Interviewer: The target is the bacterial 3-phenylpropionate/cinnamic acid dioxygenase ferredoxin subunit: MQLAAKLNDIPNWGKKVVELNGVQVVFVNVKGEIFACENECPHQGSPLNAGIVKDGPTLSCPRHGYKFNLRTGACIDYPEFLLKTYPVKIDGDDVYVELG

The starting nanobody, numbered sequentially along its chain, is: DVQLVESGGGLVQPGGSLRLSCAASGRSVSSGDMGWFRQAPGKEREFVVAITAVGSTIDAVSLEGRFTISRDNAKNTVYLQINSLRPEDTAVYYCASSKFRLSYRLEDESNYAYWGQGTLVTVSS

Computed backbone of the complex, before any changes:
């Protein structure tokens, strides 16, 4: 795992985009739990960093409103779409991610 | 020094219920994720249920929701409620804690750094 962000930089219901090894990773805070996913909607490739975060936890694509479960990557609206998610580890204020 | 001590195991009838406790010391039960695992004799240890540091719960799908985790931060204790007990639930039940807060793979026992000694649950007809 690699250090990617500070927990305090990602407020509740907030997002932070970090570029790591040429990949844009979106970090999402839902009630203190941190999730990570790719910044590319699997539907048509729109950036997800402007999407809506809700308890589910879900992140919606800002272009068409497709909702993705942040724990599994599954699209709630159309099951054939899968958002790539990444494992996250938190140690104090340090947020680590595993890209592959 | 972190210690997890399970209690509440014993002999129960099929269809009964049992609540296990996991008392923690040296670390808050909310500092990391907490999990329950079980191991029947001669079998691999398997995931039962977990609670994240922030209170979200994750169940093993194969156990059909019969296992519920809860946490009491004031007592520094995690509980496992087992309902509708079956003979196949006979196992040693282990409480475990991750060293770090995780968002993924809470079913994977390799992510848990601290383990209790276990408490035996026996379900007989």
């Amino acid at each position: 795992m690699q250090l990617a962000a500070k927990l305090n930089d990602i407020p509740n219901w907030g997002k932070k985009v970090v570029e790591l090894n040429g990949v844009q990773v979106v970090f999402v805070n839902v009630k203190g739990e941190i999730f990570a996913c790719e910044n590319e909607c699997p539907h048509q490739g729109s950036p997800l960093n402007a999407g809506i975060v809700k308890d589910g936890p879900t992140l919606s694509c800002p272009r068409h409103g497709y909702k993705f479960n942040l724990r599994t990557g599954a699209c709630i609206d159309y099951p054939e779409f899968l958002l790539k998610t990444y494992p996250v580890k938190i140690d104090g204020d340090d947020v680590y991610v595993e890209l592959g | 020094d972190v210690q997890l001590v399970e209690s509440g195991g014993g002999l129960v009838q099929p269809g009964g219920s049992l609540r296990l406790s996991c008392a923690a010391s040296g670390r808050s039960v909310s500092s990391g994720d907490m999990g329950w695992f079980r191991q029947a004799p001669g079998k691999e240890r398997e995931f039962v249920v977990a609670i994240t540091a922030v209170g979200s719960t994750i169940d093993a799908v194969s156990l059909e929701g019969r296992f519920t985790i809860s946490r009491d931060n004031a007592k520094n204790t995690v509980y496992l409620q087992i309902n509708s007990l079956r003979p196949e639930d006979t196992a040693v039940y282990y409480c475990a804690s991750s060293k770090f807060r995780l968002s993924y793979r809470l079913e994977d026992e390799s992510n848990y750094a601290y383990w209790g000694q276990g408490t035996l649950v026996t379900v007989s007809s």

Designer: Every structure and binding outcome here is a computed prediction, not an assay result.

Interviewer: Do I58P and S98T weaken binding?

Designer: No, they strengthen predicted binding, and this design becomes the reference, the one we build on and compare against. In CDR2, Ile58 only grazes target Arg71, whereas Pro58 rests against it, and binder Ser56 gains a hydrogen bond to it. In CDR3, Ser103 shifts its packing from target Phe35 to Val88. Position 98 has no lasting contact either way, so proline, perhaps stiffening its loop, is the likelier contributor, though it isn't tested alone.

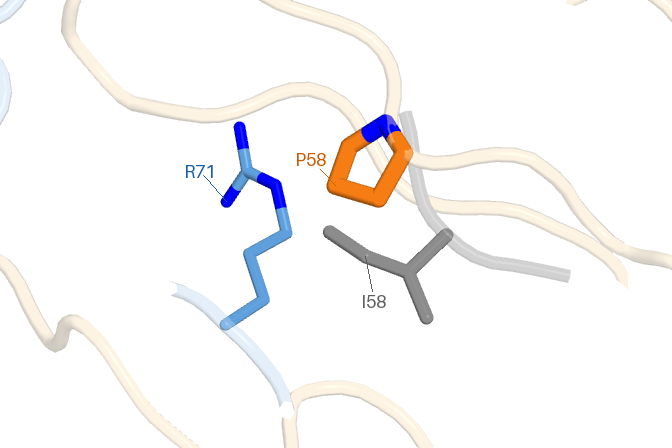
I58P beside target Arg71, with the old side chain gray, the new one orange and target residues blue. Each close-up shows one of several predicted models, with close polar atoms joined by dashes; the text follows the consensus of the predictions, so the two can differ.

Interviewer: What happens to affinity with F100W and L102V?

Designer: Predicted affinity falls sharply. In the reference's CDR3, Phe100 lies against target Lys89 and Asp91, and Leu102 against Lys89. The variant has no reliable placement. A larger ring or a shorter branch may fit poorly along the lysine's hydrocarbon stem.

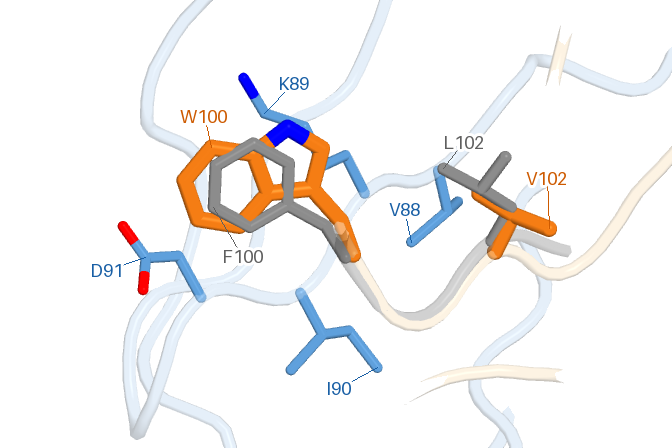
F100W and L102V near target Lys89 and Asp91.

Interviewer: Do S56T and S103G make the association less stable?

Designer: Yes, much less in the model, with no convincing complex. Binder Ser56 hydrogen-bonds to target Glu33 and Arg71, while binder Ser103 pairs backbones with target Val88. Glycine might loosen that pairing, or threonine's extra methyl might crowd CDR2.

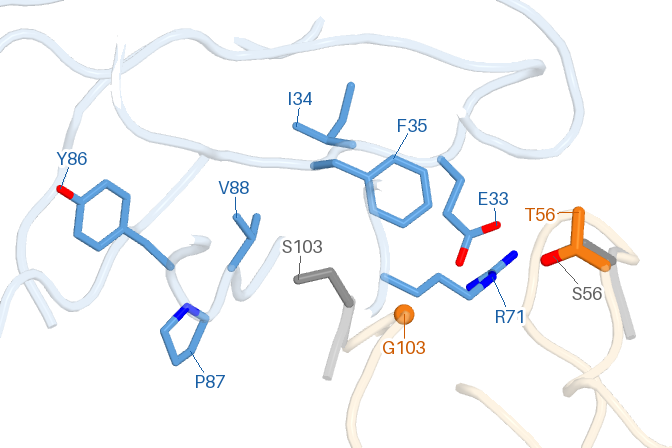
S103G and S56T overlaid on the reference pose, near target Glu33, Arg71 and Val88.

Interviewer: Do F100D and R101K weaken binding?

Designer: Yes, predicted binding is far weaker, and the orientation is uncertain. Binder Arg101 hydrogen-bonds to the backbones of target Gly32 and Ile90 and leans on Ile90. Lysine may not reproduce that fit, while aspartate replaces a packing ring with negative charge near target Asp91.

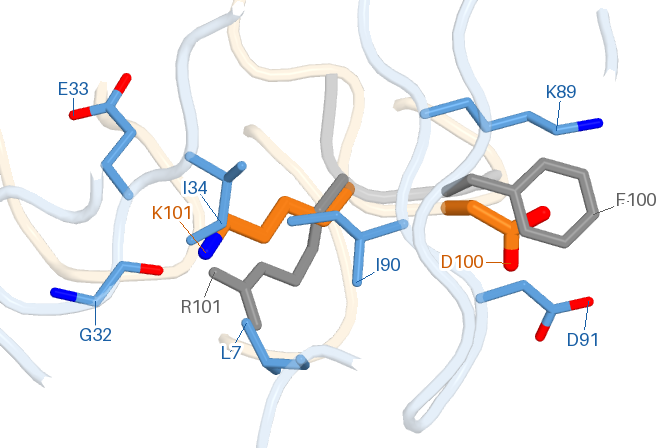
R101K and F100D overlaid on the reference pose, near target Gly32, Ile90 and Asp91.

Interviewer: How does affinity respond to V54F and P58I?

Designer: It drops steeply in the prediction, leaving no dependable contacts to read. In CDR2, Val54 nestles against target Gly32 and Glu33, where phenylalanine may be too bulky. The design also gives up the proline against target Arg71.

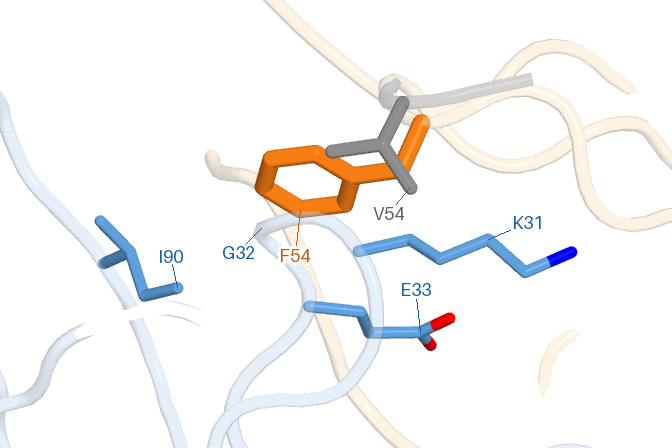
V54F near target Gly32 and Glu33.

Interviewer: Do S56K and Y104Q destabilize the complex?

Designer: Yes, the modelled complex is less stable. Binder Lys56 trades serine's hydrogen bonds for a salt bridge to target Asp55. In CDR3, Gln104 bonds to target Tyr86's backbone, replacing tyrosine's packing against Met1, Pro87 and Val88. New hydrogen bonds reach target Glu33, but binder Ser103 loses those to Val88, which may outweigh the gains.

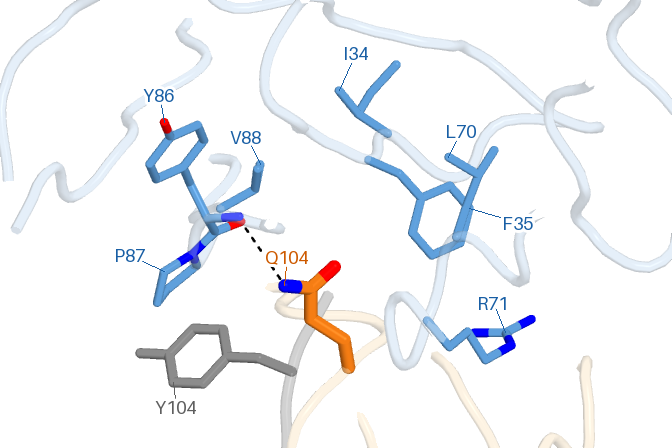
Y104Q near target Tyr86, Pro87 and Val88.

Interviewer: Is binding weaker with S56N and F100S?

Designer: Yes, it is expected to be much weaker, with no clear docking arrangement. Serine probably cannot cover target Lys89 and Asp91 as phenylalanine does, and asparagine may disturb the bonds to target Glu33 and Arg71.

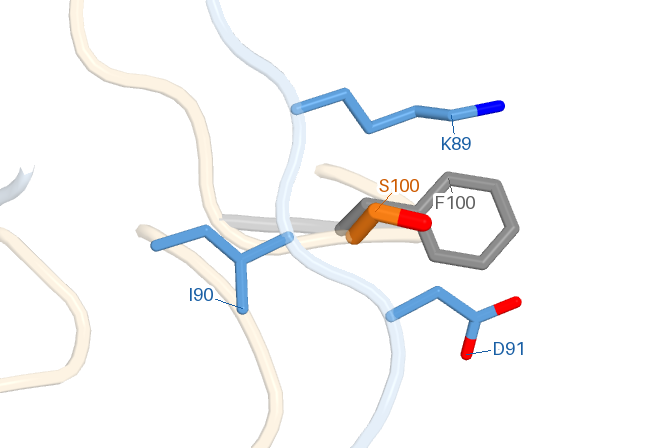
F100S near target Lys89, Ile90 and Asp91.

Interviewer: What do T52N and Y104R do to affinity?

Designer: Predicted affinity rises, and this becomes the reference. In CDR2, Thr52 simply touches target Glu33, whereas Asn52 hydrogen-bonds to it, an amide suiting an acidic partner. Binder Arg104 keeps tyrosine's contact with target Pro87, exchanges Met1 and Val88 for Thr85 and Tyr86, and hydrogen-bonds to Thr85's side chain and backbone. Binder Arg105 gains a salt bridge with target Glu98, while binder Ser56 loses its bond to Arg71. Either mutation could carry the gain.

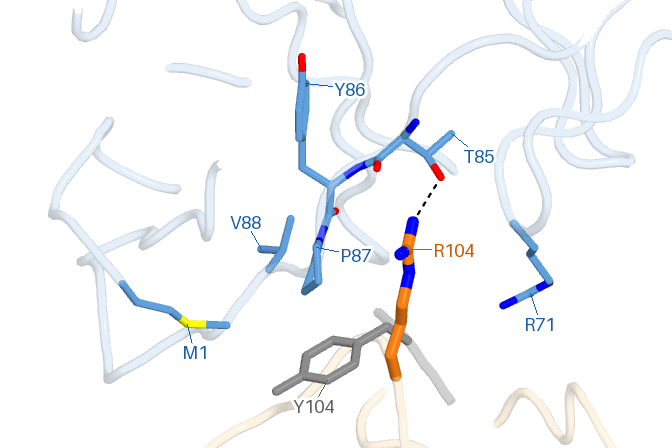
Y104R near target Thr85, Tyr86 and Pro87.

Interviewer: Do F100M and S103P make the association less stable?

Designer: Yes, far less by prediction, and no trustworthy placement emerges. Proline lacks a backbone amide hydrogen, so it could disrupt serine's pairing with target Val88. Methionine also removes the flat ring from target Lys89 and Asp91.

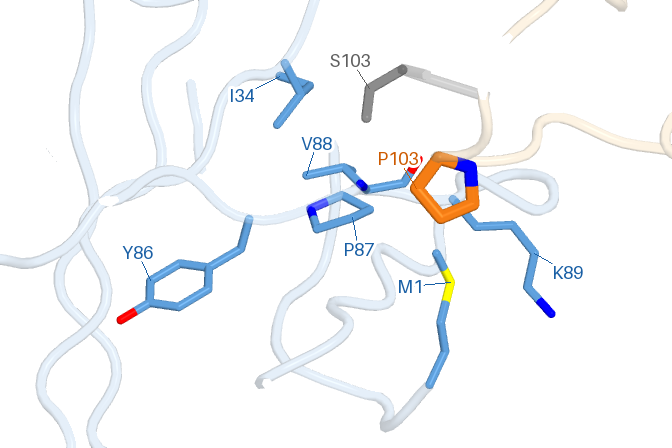
S103P overlaid on the reference pose, near target Pro87 and Val88.

Interviewer: Do V54A and P58E weaken binding?

Designer: Yes, severely in the model, which cannot settle on a complex. Alanine offers target Gly32 and Glu33 less surface than valine. Glutamate could in principle attract target Arg71, but proline's packing may matter more.

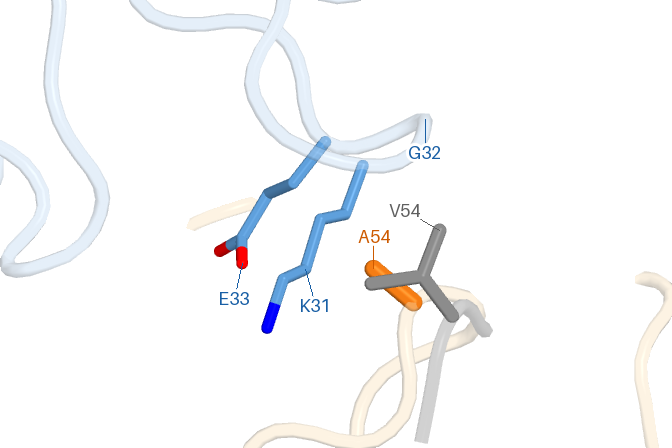
V54A overlaid on the reference pose, near target Lys31, Gly32 and Glu33.

Interviewer: What happens to affinity with S56A and R105G?

Designer: Computed affinity rises, giving a new reference. Binder Ala56 gives up serine's hydrogen bond to target Glu33 and only brushes Glu33 and Arg71. In CDR3, Gly105 loses the salt bridge to target Glu98. Binder Asn52 gains packing against Glu33, while binder Arg104 loses its bond to target Thr85's backbone. These contacts, mostly losses, don't explain the improvement.

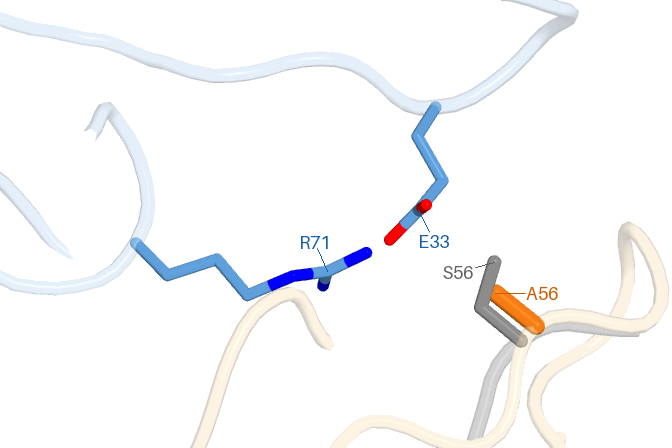
S56A near target Glu33 and Arg71.

Interviewer: Do P58W and L102D destabilize the association?

Designer: Yes, predicted stability plunges, and the binder's position is unresolved. Tryptophan may not fit where proline meets target Arg71. Aspartate could complement target Lys89's charge, but it sacrifices leucine's nonpolar packing there.

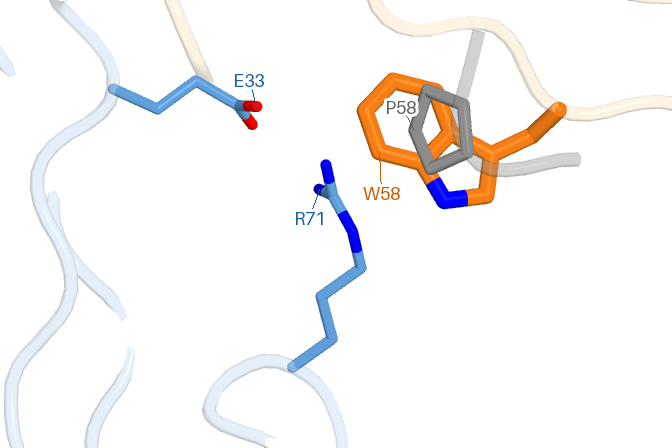
P58W overlaid on the reference pose, near target Glu33 and Arg71.

Interviewer: Do F100R and R101A weaken binding?

Designer: Yes, greatly, according to the prediction, with no credible bound arrangement. The ring against target Lys89 and Asp91 goes, as does the long side chain by Gly32 and Ile90. An arginine one position earlier apparently cannot compensate.

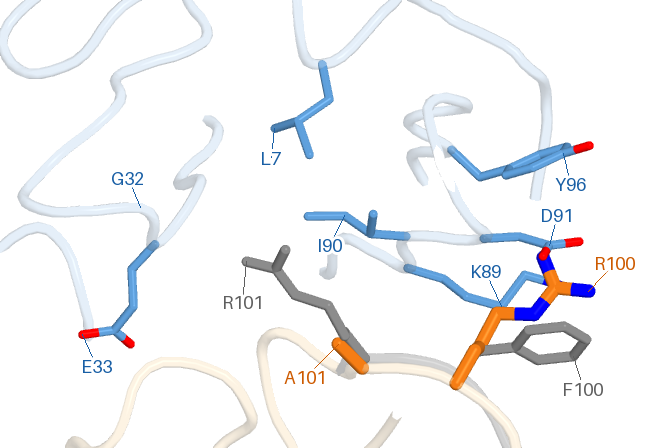
R101A and F100R overlaid on the reference pose, near target Gly32, Lys89 and Ile90.

Interviewer: Where does affinity go with R101V and S103N?

Designer: Far down, by prediction, and the new contacts are unknown. Both original residues pair backbones with the target strand, at Ile90 and Val88. Valine and asparagine retain those backbone groups, so side-chain fit probably matters too.

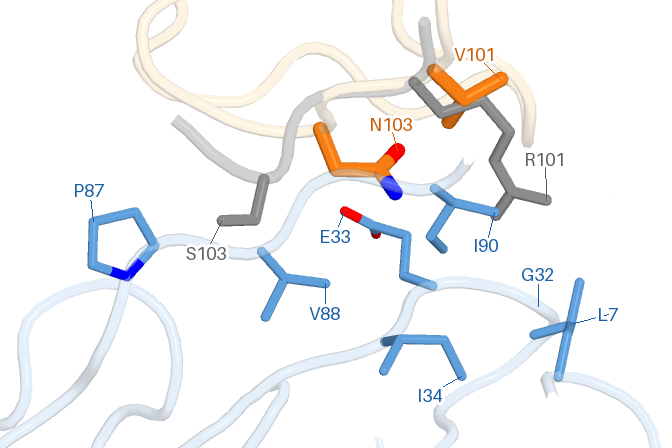
R101V and S103N overlaid on the reference pose, near target Gly32, Val88 and Ile90.

Interviewer: Is the complex less stable with L102I and S103F?

Designer: Yes, much less stable as modelled. Binder Ile102 still meets target Lys89. Binder Phe103 touches target Glu33, Val88 and Ile90 but lacks serine's hydrogen bonds to Val88. Binder Arg101 switches its bond from target Gly32 to Gly92, and binder Arg104 from Thr85 to Arg71, suggesting that added bulk displaces the loop.

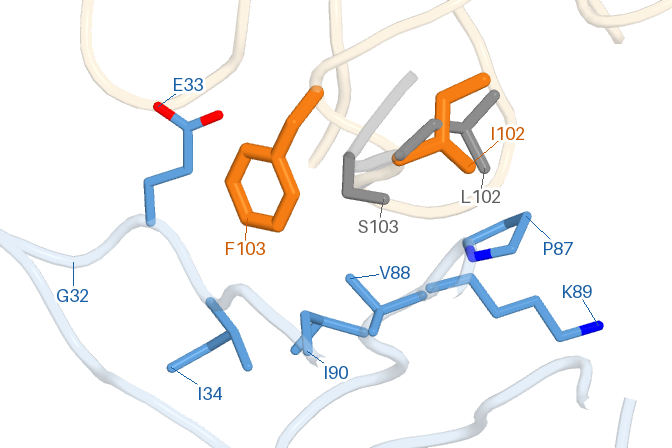
S103F and L102I near target Glu33, Val88, Lys89 and Ile90.

Interviewer: Do V54F and R104Y weaken binding?

Designer: Yes, predicted binding weakens. Binder Phe54 keeps valine's contacts with target Gly32 and Glu33. Binder Tyr104 lies against target Met1, Pro87 and Val88, without arginine's bond to Thr85. Packing by binder Asn52 and Pro58 is lost, and binder Arg101 again switches to target Gly92, so the cost may span both loops.

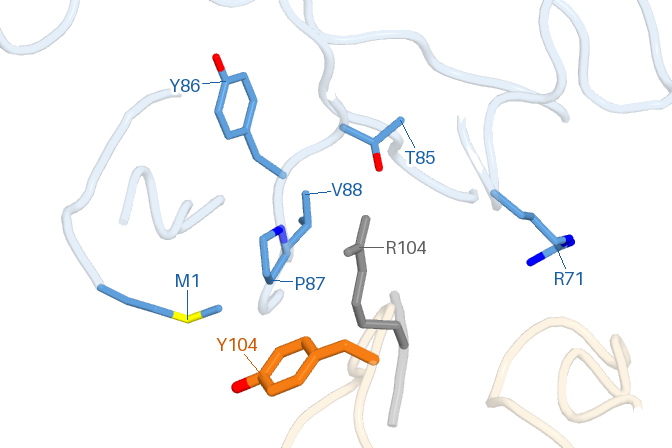
R104Y near target Met1, Thr85, Pro87 and Val88.

Interviewer: What happens to affinity with P58A and S103L?

Designer: Expected affinity falls a long way, with no well-defined complex. Alanine removes the ring against target Arg71, and leucine may be too large where serine bonds to target Val88.

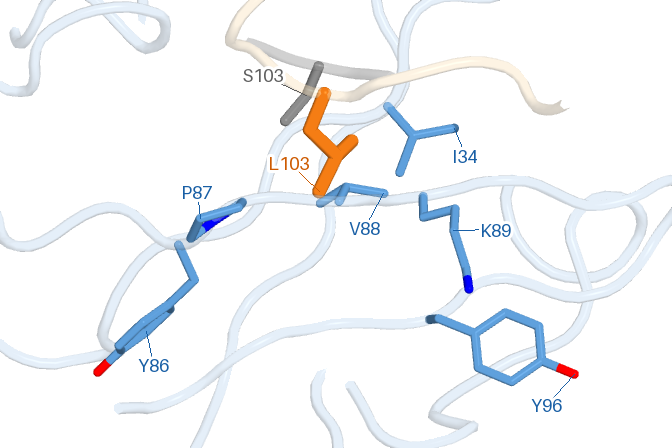
S103L overlaid on the reference pose, near target Pro87, Val88 and Lys89.

Interviewer: Which design is best overall?

Designer: The one carrying T52N, S56A, I58P, S98T, Y104R and R105G. It is predicted to bind far better than the start, with a confidently modelled interface: DVQLVESGGGLVQPGGSLRLSCAASGRSVSSGDMGWFRQAPGKEREFVVAINAVGATPDAVSLEGRFTISRDNAKNTVYLQINSLRPEDTAVYYCASTKFRLSRGLEDESNYAYWGQGTLVTVSS

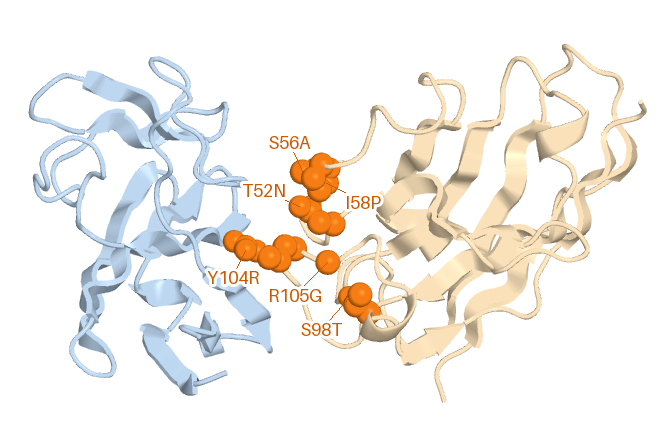
The final complex, target pale blue and binder pale orange, with side chains that differ from the start as orange spheres.

Interviewer: What does this target want from a binder?

Designer: The predictions favor a CDR3 that pairs with the target strand at Val88 and Ile90, through a small Ser103 and a long Arg101 that also reaches target Gly32. They favor nonpolar Phe100 and Leu102 against target Lys89, and Arg104 packing against target Pro87 while bonding to Thr85. In CDR2, they favor Asn52's amide at target Glu33, compact Val54 and Ala56, and Pro58 against target Arg71.

They disfavor bulk, glycine or proline at binder position 103, and replacements at 100 to 102. Because mutations come in pairs, these individual preferences remain inferences. A salt bridge alone is no guarantee of better predicted binding, and preserving the backbone pairing looks like the safer priority.